The starting design is an 86-residue helical minibinder set against a DUF3168 domain-containing protein from Corynebacterium. Its second helix lies across the target's strands, its third meets neighboring loops, and its first adds a salt bridge.

Target: MTNQPHHQRIDPALVVREGLIRAGTGHSVQLGRDATYTGEEVVTVVDITNAAPIGGQPGQRWAFRVEVSLVTTGPDYDAAAEGAWAVADAMLSLSVVDGVRVSSVICDSEPVRLSPHTPTGAEALVSRYSAIMRREGIA

Starting design: DSLYRRYLSLFQREQERAERRGDREGAANAIYVIVLLKQFHAATQEGDRERARSHFNELERFADNSPPDSPLAAVLREFFAAEARQ

Co-folded model of the target and the binder:
């Protein structure tokens, strides 16, 4: 029987979202788009495609390798691309978010414009990253 | 749930194929579809019909604007047909 110790599960999607918001990318960062989204605003959606533990022995901090996809949409290519590169820069600069250390961030794919292009009124770019996340704790 | 998991797997295979051949645009398209499918599924599970419809409509527009021979769009159209039967 194990007490629930001071460690909390890492929610990688929330960590990325909060980290990108705090970096001040200049546009909305969400886990899913609002039903009222019109395509006039630049929005980035965070998706975690994989999160696998890479921790070691019991009593060591748990670390996770996460794969992150960022989908940025906007009213035209220039706006969407500007937003996509802003979150790309912010993603590479993530450090500590709410007690979770984000490290070893690698850009697996720089922003790529969708092909086919999205329907009238919206453009989208997709980028991908891998990173290590670990709960910062008492040594 | 089995319909969602089946088509999520099929779109993930399309992403993997594109990545293996260095097709950045194909991989990006597959990821976009995967993200929309996840949002559609989540909205459906939450009972948020307006959000679910919005994501589904976006998937339909993506398929409609894809080349006629797009394998990704073909899988999407199968998904639409299967979803309509439920």
């Amino acid at each position: 029987m194990t007490n629930q110790p001071h460690h909390q599960r890492i929610d990688p999607a929330l960590v990325v979202r909060e980290g990108l918001i705090r970096a001040g990318t200049g546009h909305s960062v969400q886990l899913g788009r609002d039903a009222t989204y019109t395509g006039e605003e630049v929005v980035t959606v965070v998706d975690i495609t994989n999160a696998a533990p890479i921790g070691g022995q019991p009593g060591q901090r748990w670390a996770f390798r996460v794969e992150v996809s960022l989908v940025t949409t906007g009213p035209d290519y220039d706006a969407a691309a500007e937003g996509a590169w802003a979150v790309a820069d912010a993603m590479l600069s993530l450090s500590v978010v709410d007690g979770v250390r984000v490290s070893s961030v690698i850009c697996d794919s720089e922003p790529v414009r969708l092909s086919p292009h999205t329907p009238t009124g919206a453009e989208a770019l997709v980028s991908r990253y891998s990173a290590i996340m670990r709960r910062e704790g008492i040594a | 749930d089995s319909l969602y998991r089946r088509y999520l797997s099929l779109f993930q295979r399309e992403q993997e194929r594109a990545e293996r051949r260095g097709d950045r645009e194909g991989a990006a398209n597959a990821i976009y579809v995967i993200v929309l499918l996840k949002q559609f599924h989540a909205a459906t599970q939450e009972g948020d019909r307006e959000r679910a419809r919005s994501h589904f409509n976006e998937l339909e527009r993506f398929a409609d604007n894809s080349p006629p021979d797009s394998p990704l769009a073909a899988v999407l159209r199968e998904f639409f047909a299967a979803e309509a039967r439920q």

All structures here, and all gains, losses and neutral effects, are computed rather than measured. Each design is compared with the baseline, the best design so far, and substitutions are always in the binder.

We begin with V35H, S54M and E58D. Binder Val35 rests against target Asp47, Ser54 grazes target Ala35, and Glu58 forms a salt bridge with target Arg33. Given these substitutions, the model expects greatly diminished binding. No reliable pose emerges. Histidine may crowd the strands, or the shorter aspartate may miss Arg33, but the effects cannot be separated.

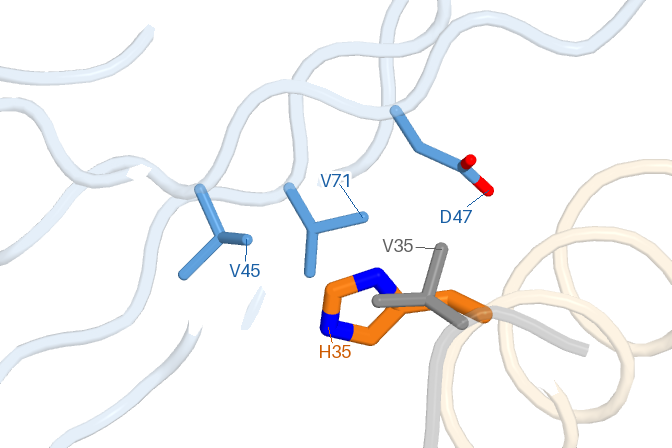
V35H near target Val45, Asp47 and Val71, with the old side chain gray, the new one orange and target residues blue. These views use one predicted model apiece and draw its polar contacts as dashes; the discussion ignores those that don't recur across predictions.

Next come A28F, N29M and N65I. Ala28 nestles against target Val112 and Val126, Asn29 hydrogen-bonds to the backbone of target Ser115, and Asn65 skims the target loop around Pro116. At a glance, the trio seems to hurt predicted binding badly. The binder cannot be placed with confidence. Phenylalanine in an alanine-sized space is one plausible cause.

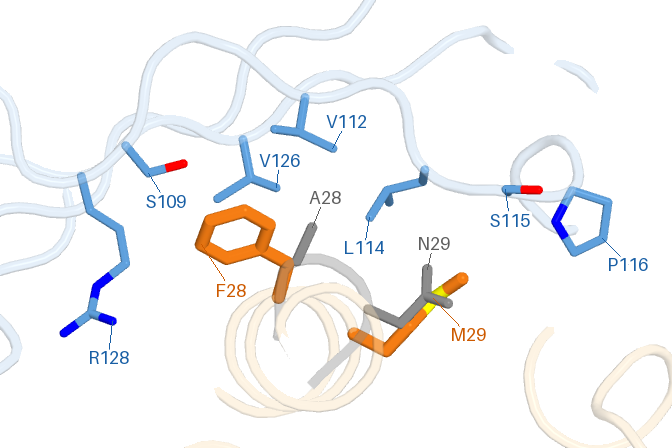
A28F and N29M near target Val112, Ser115 and Val126.

Now take S54V, H55D and F62Y. Ser54 and His55 brush target Ala35 and Arg33 respectively, while Phe62 lies against target Pro116. Frankly, this design looks like a wash in the prediction. Val54 remains marginal, Asp55 has no steady partner, and Tyr62 only grazes target Pro119, suggesting that the ring's contact with Pro116 is dispensable.

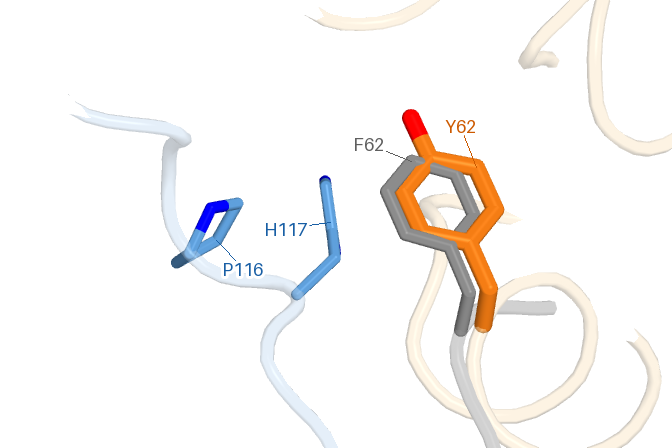
F62Y beside target Pro116 and His117.

K38L replaces a lysine that lies along target Asp47 and forms a salt bridge with it. What this produces is much weaker predicted binding, with no dependable pose. Leucine offers the carboxylate neither a charge nor a hydrogen bond, so the position probably needs a polar side chain.

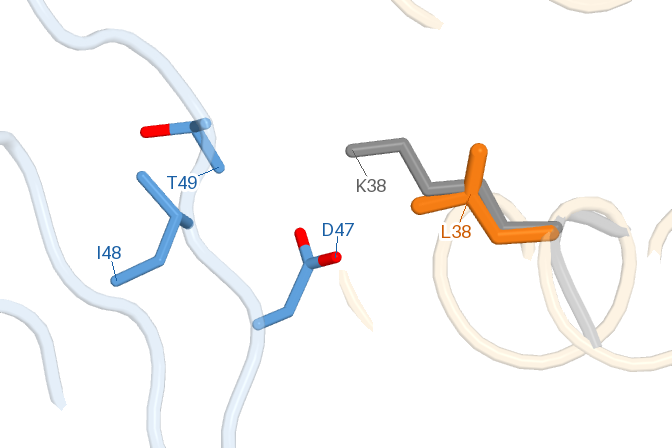
K38L laid onto the baseline's pose, near target Asp47, Ile48 and Thr49.

Y32M removes an aromatic ring from target Val71 and Leu114. Here the model expects diminished binding. Met32 keeps both partners and reaches target Pro119, but binder Gln39 loses its hydrogen bond to the backbone of target Arg33. A rigid ring may seat the helix better than a flexible chain does.

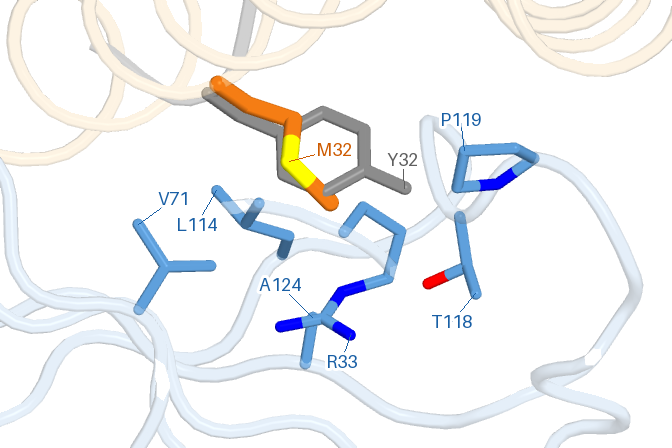
Y32M among target Val71, Leu114 and Pro119.

Consider N29V, K38S and H55Q, at positions that meet the target's Ser115 backbone, Asp47 and, faintly, Arg33. On a quick reading, the prediction is neutral. Val29 leans on target His117 and Ser38 hydrogen-bonds to Asp47, while binder Ala28 loses target Val126 and Gln39 loses target Gly32 and Arg33. Serine may preserve the polar pairing that leucine cannot, though its companions could be compensating.

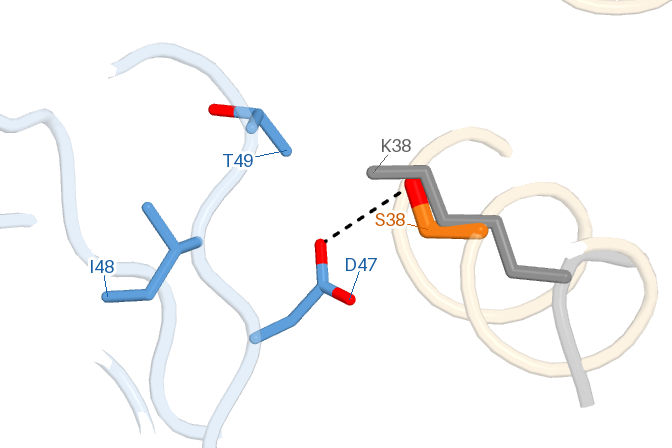
K38S near target Asp47, Ile48 and Thr49.

Q39R changes the glutamine that sits against target Gly32 and bonds to the Arg33 backbone. This design looks like a large step backward in the model. No convincing complex forms, perhaps because arginine is too long for the spot and brings positive charge near target Arg33.

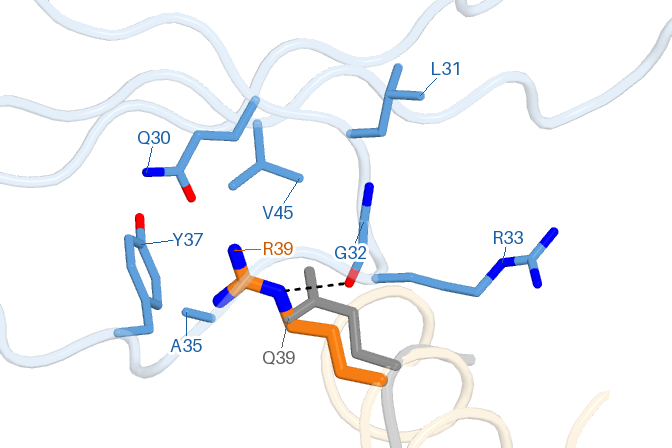
Q39R near target Gly32, Arg33 and Ala35.

E19L replaces the first helix's salt-bridge partner for target Arg128. The result is essentially unaltered predicted binding. Leu19 settles against Arg128, so nonpolar contact with the arginine's long side chain may make up for the lost charge pair.

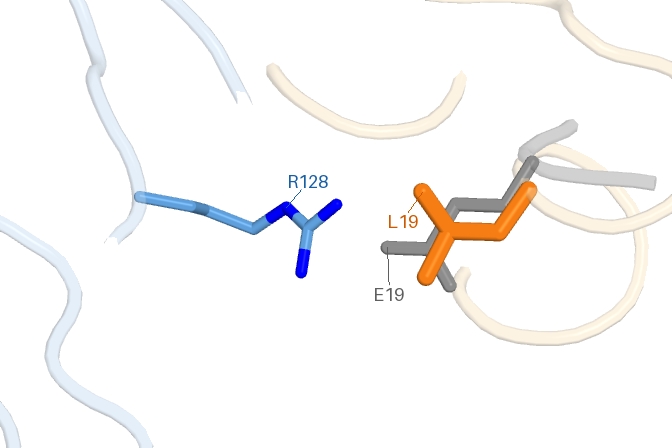
E19L beside target Arg128.

A28S adds a hydroxyl to the side chain facing target Val112 and Val126. Given this substitution, we get a prediction of diminished binding. Ser28 keeps both contacts and binder Tyr32 gains target Ala124, but Gln39's hydrogen bond to the target disappears. Burying a polar group against two valines is the likely cost.

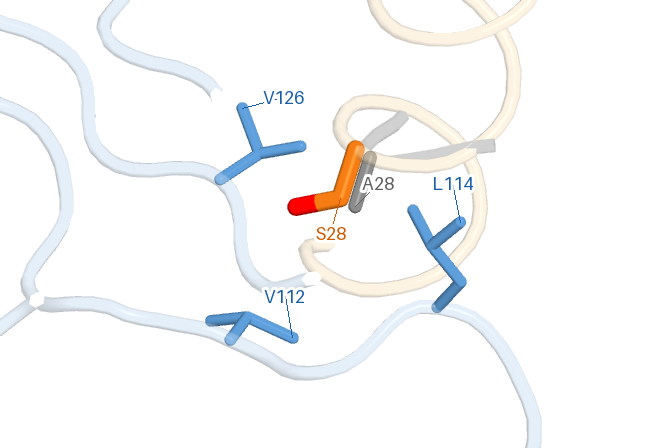
A28S near target Val112, Leu114 and Val126.

N65Y puts a ring where asparagine skims target Pro116, His117 and Pro119. In brief, it seems neutral for predicted binding. Tyr65 lies against both prolines, ordinarily good partners for an aromatic ring, so the contacts do not explain the absence of a gain.

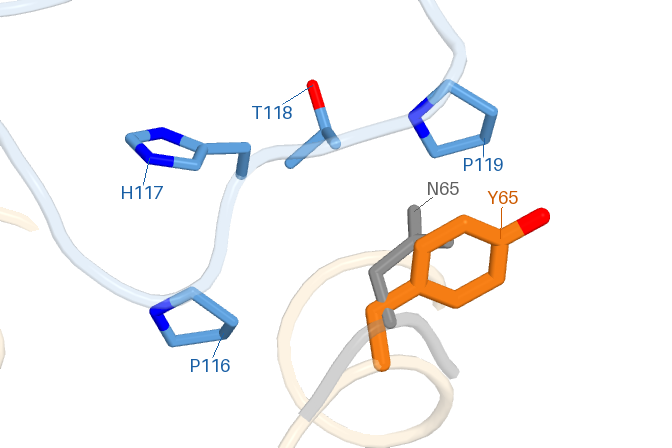
N65Y along the target loop from Pro116 to Pro119.

Now combine E19D, I31T and N65A. Glu19 pairs with target Arg128, Ile31 rests on target Val126 and Arg128, and Asn65 lightly meets the target's Pro116 loop. This design looks like an improvement in the model and becomes the baseline. Asp19 keeps the salt bridge, Thr31 keeps both partners, and Ala65 tucks against Pro116, although binder Arg51 leaves target Ala35. Smaller side chains may allow a closer fit, but none can be credited individually.

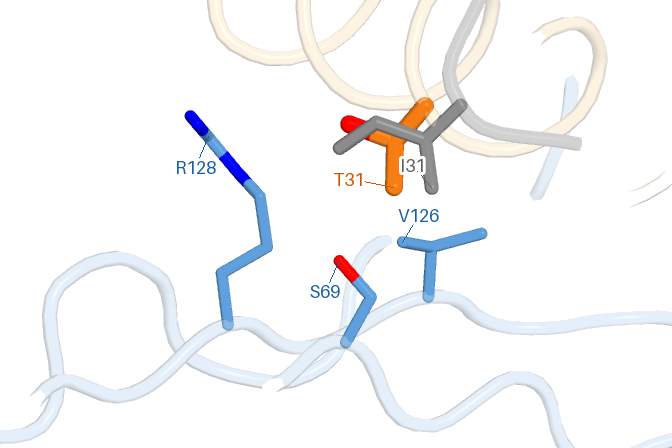
I31T near target Ser69, Val126 and Arg128.

On this baseline come T31M, Y32V and L36D. Thr31 contacts target Val126 and Arg128, Tyr32 covers target Val71 and Leu114, and Leu36 just reaches target Arg33. What they produce is far weaker predicted binding, without a trustworthy pose. Losing the ring fits the lesson of Y32M, though methionine's length or the added negative charge could also matter.

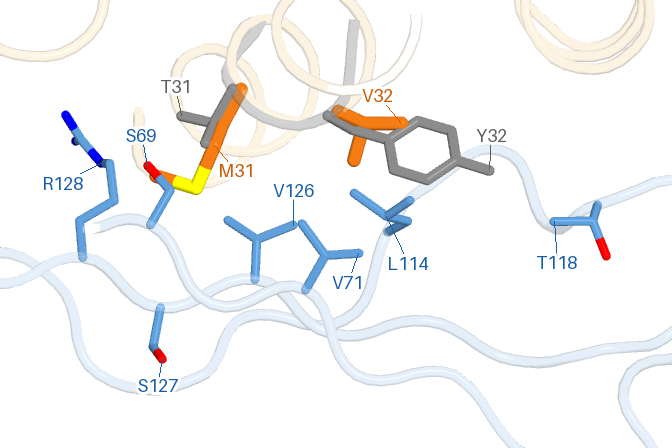
Y32V and T31M laid onto the baseline's pose, near target Val71, Leu114, Val126 and Arg128.

E25V replaces a glutamate in glancing contact with target Val112 and Ser115. With this substitution, the model expects improved binding, and it is carried forward. Val25 fits against Ser115, while binder Thr31 loses contact with target Arg128. A compact, uncharged side chain is probably easier to bury against this loop than a carboxylate.

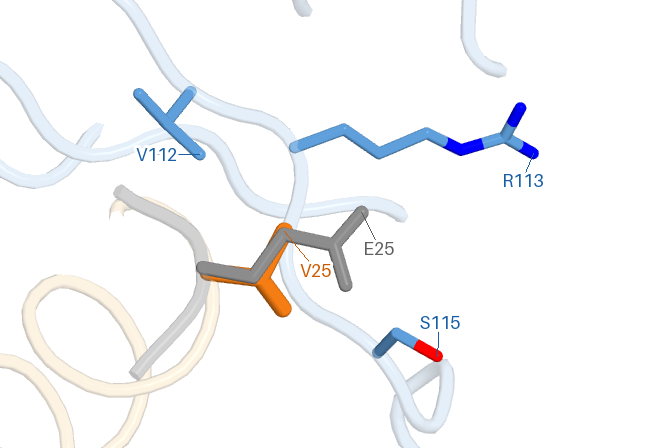
E25V near target Val112, Arg113 and Ser115.

E50A trims a glutamate that by now only brushes target Ala35. The short answer is that predicted binding seems unchanged, so the baseline keeps Glu50. Ala50 makes the same faint contact, and binder Gln39 slips off target Gly32. Position 50 apparently contributes little.

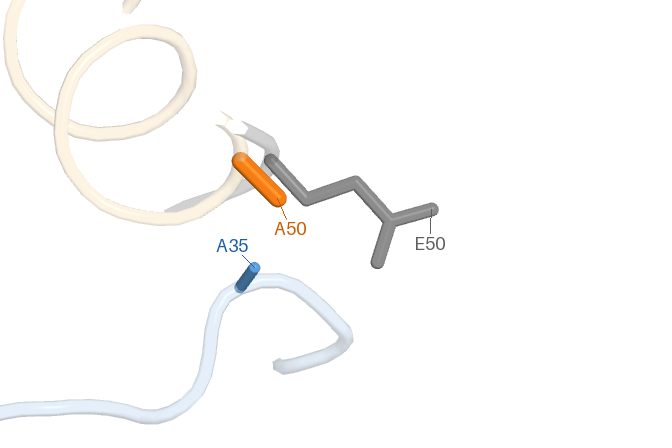
E50A beside target Ala35.

Take D19A, V35I and E50A together. Asp19 pairs with target Arg128, Val35 sits on target Asp47 and Val71, and Glu50 grazes target Ala35. Computationally, this design looks like a long step backward. Ala19 scarcely reaches Arg128, Ile35 keeps both partners, and Ala50 has no stable contact. Binder Lys38 and Gln39 lose their hydrogen bonds to the backbones of target Ile48 and Arg33. Since E50A and E19L are each tolerated, isoleucine's extra bulk is a reasonable suspect, but alanine at 19 lacks leucine's packing and may share the blame.

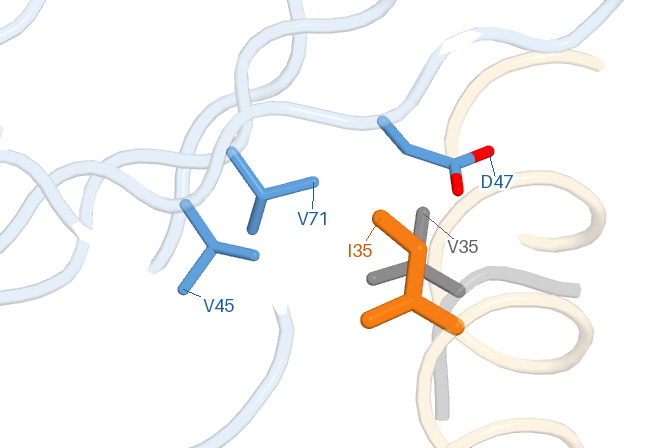
V35I near target Val45, Asp47 and Val71.

A28L enlarges the alanine lodged against target Val112 and Val126. What it yields is much weaker predicted binding. Leu28 keeps both valines and adds target Arg128, but binder Arg24, Val25 and Lys38 lose their respective contacts with target Val112, Ser115 and Ile48. The larger side chain probably props the helix away from the surface.

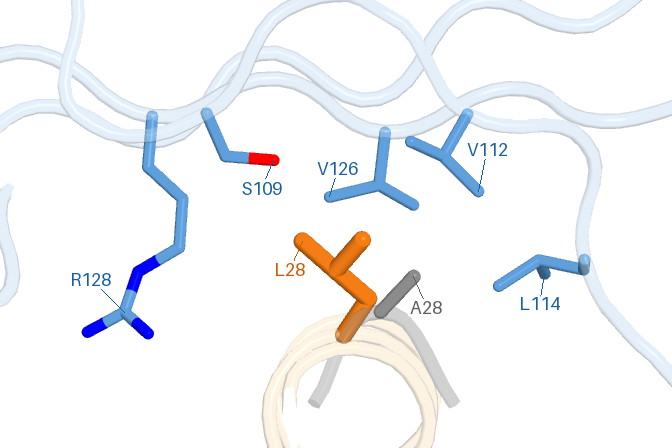
A28L near target Val112, Val126 and Arg128.

The best design overall carries E19D, E25V, I31T and N65A. Its interface is modelled with confidence, and it is predicted to bind far better than the starting design.

Final design: DSLYRRYLSLFQREQERADRRGDRVGAANATYVIVLLKQFHAATQEGDRERARSHFNELERFADASPPDSPLAAVLREFFAAEARQ

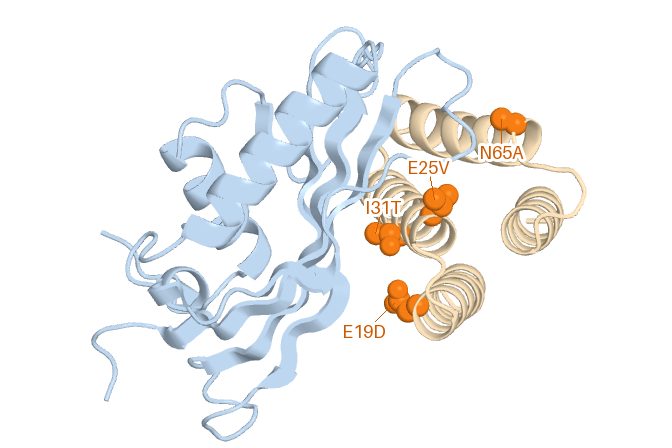
The final complex, with the target pale blue, the binder pale orange, and the E19D, E25V, I31T and N65A side chains as orange spheres.

Against this target, the predictions favor a closely seated second helix, with binder positions 28, 32, 35, 38 and 39 carrying the interface. Position 28 does best small and nonpolar, with alanine against target Val112 and Val126. Tyrosine suits position 32, over target Val71 and Leu114. Valine is the safest choice at 35, although its replacements appear only in combinations. Position 38 favors a polar partner for target Asp47, such as lysine, and position 39 a glutamine that can reach the target's Arg33 backbone.

Around this core, the predictions favor valine at 25 and, as a group, the compact Asp19, Thr31 and Ala65, while positions 50, 54, 55 and 62 tolerate some variation. They argue against bulk or polarity at 28, loss of the ring at 32, leucine at 38 and arginine at 39, and against gaining a local contact at the expense of others along the helix.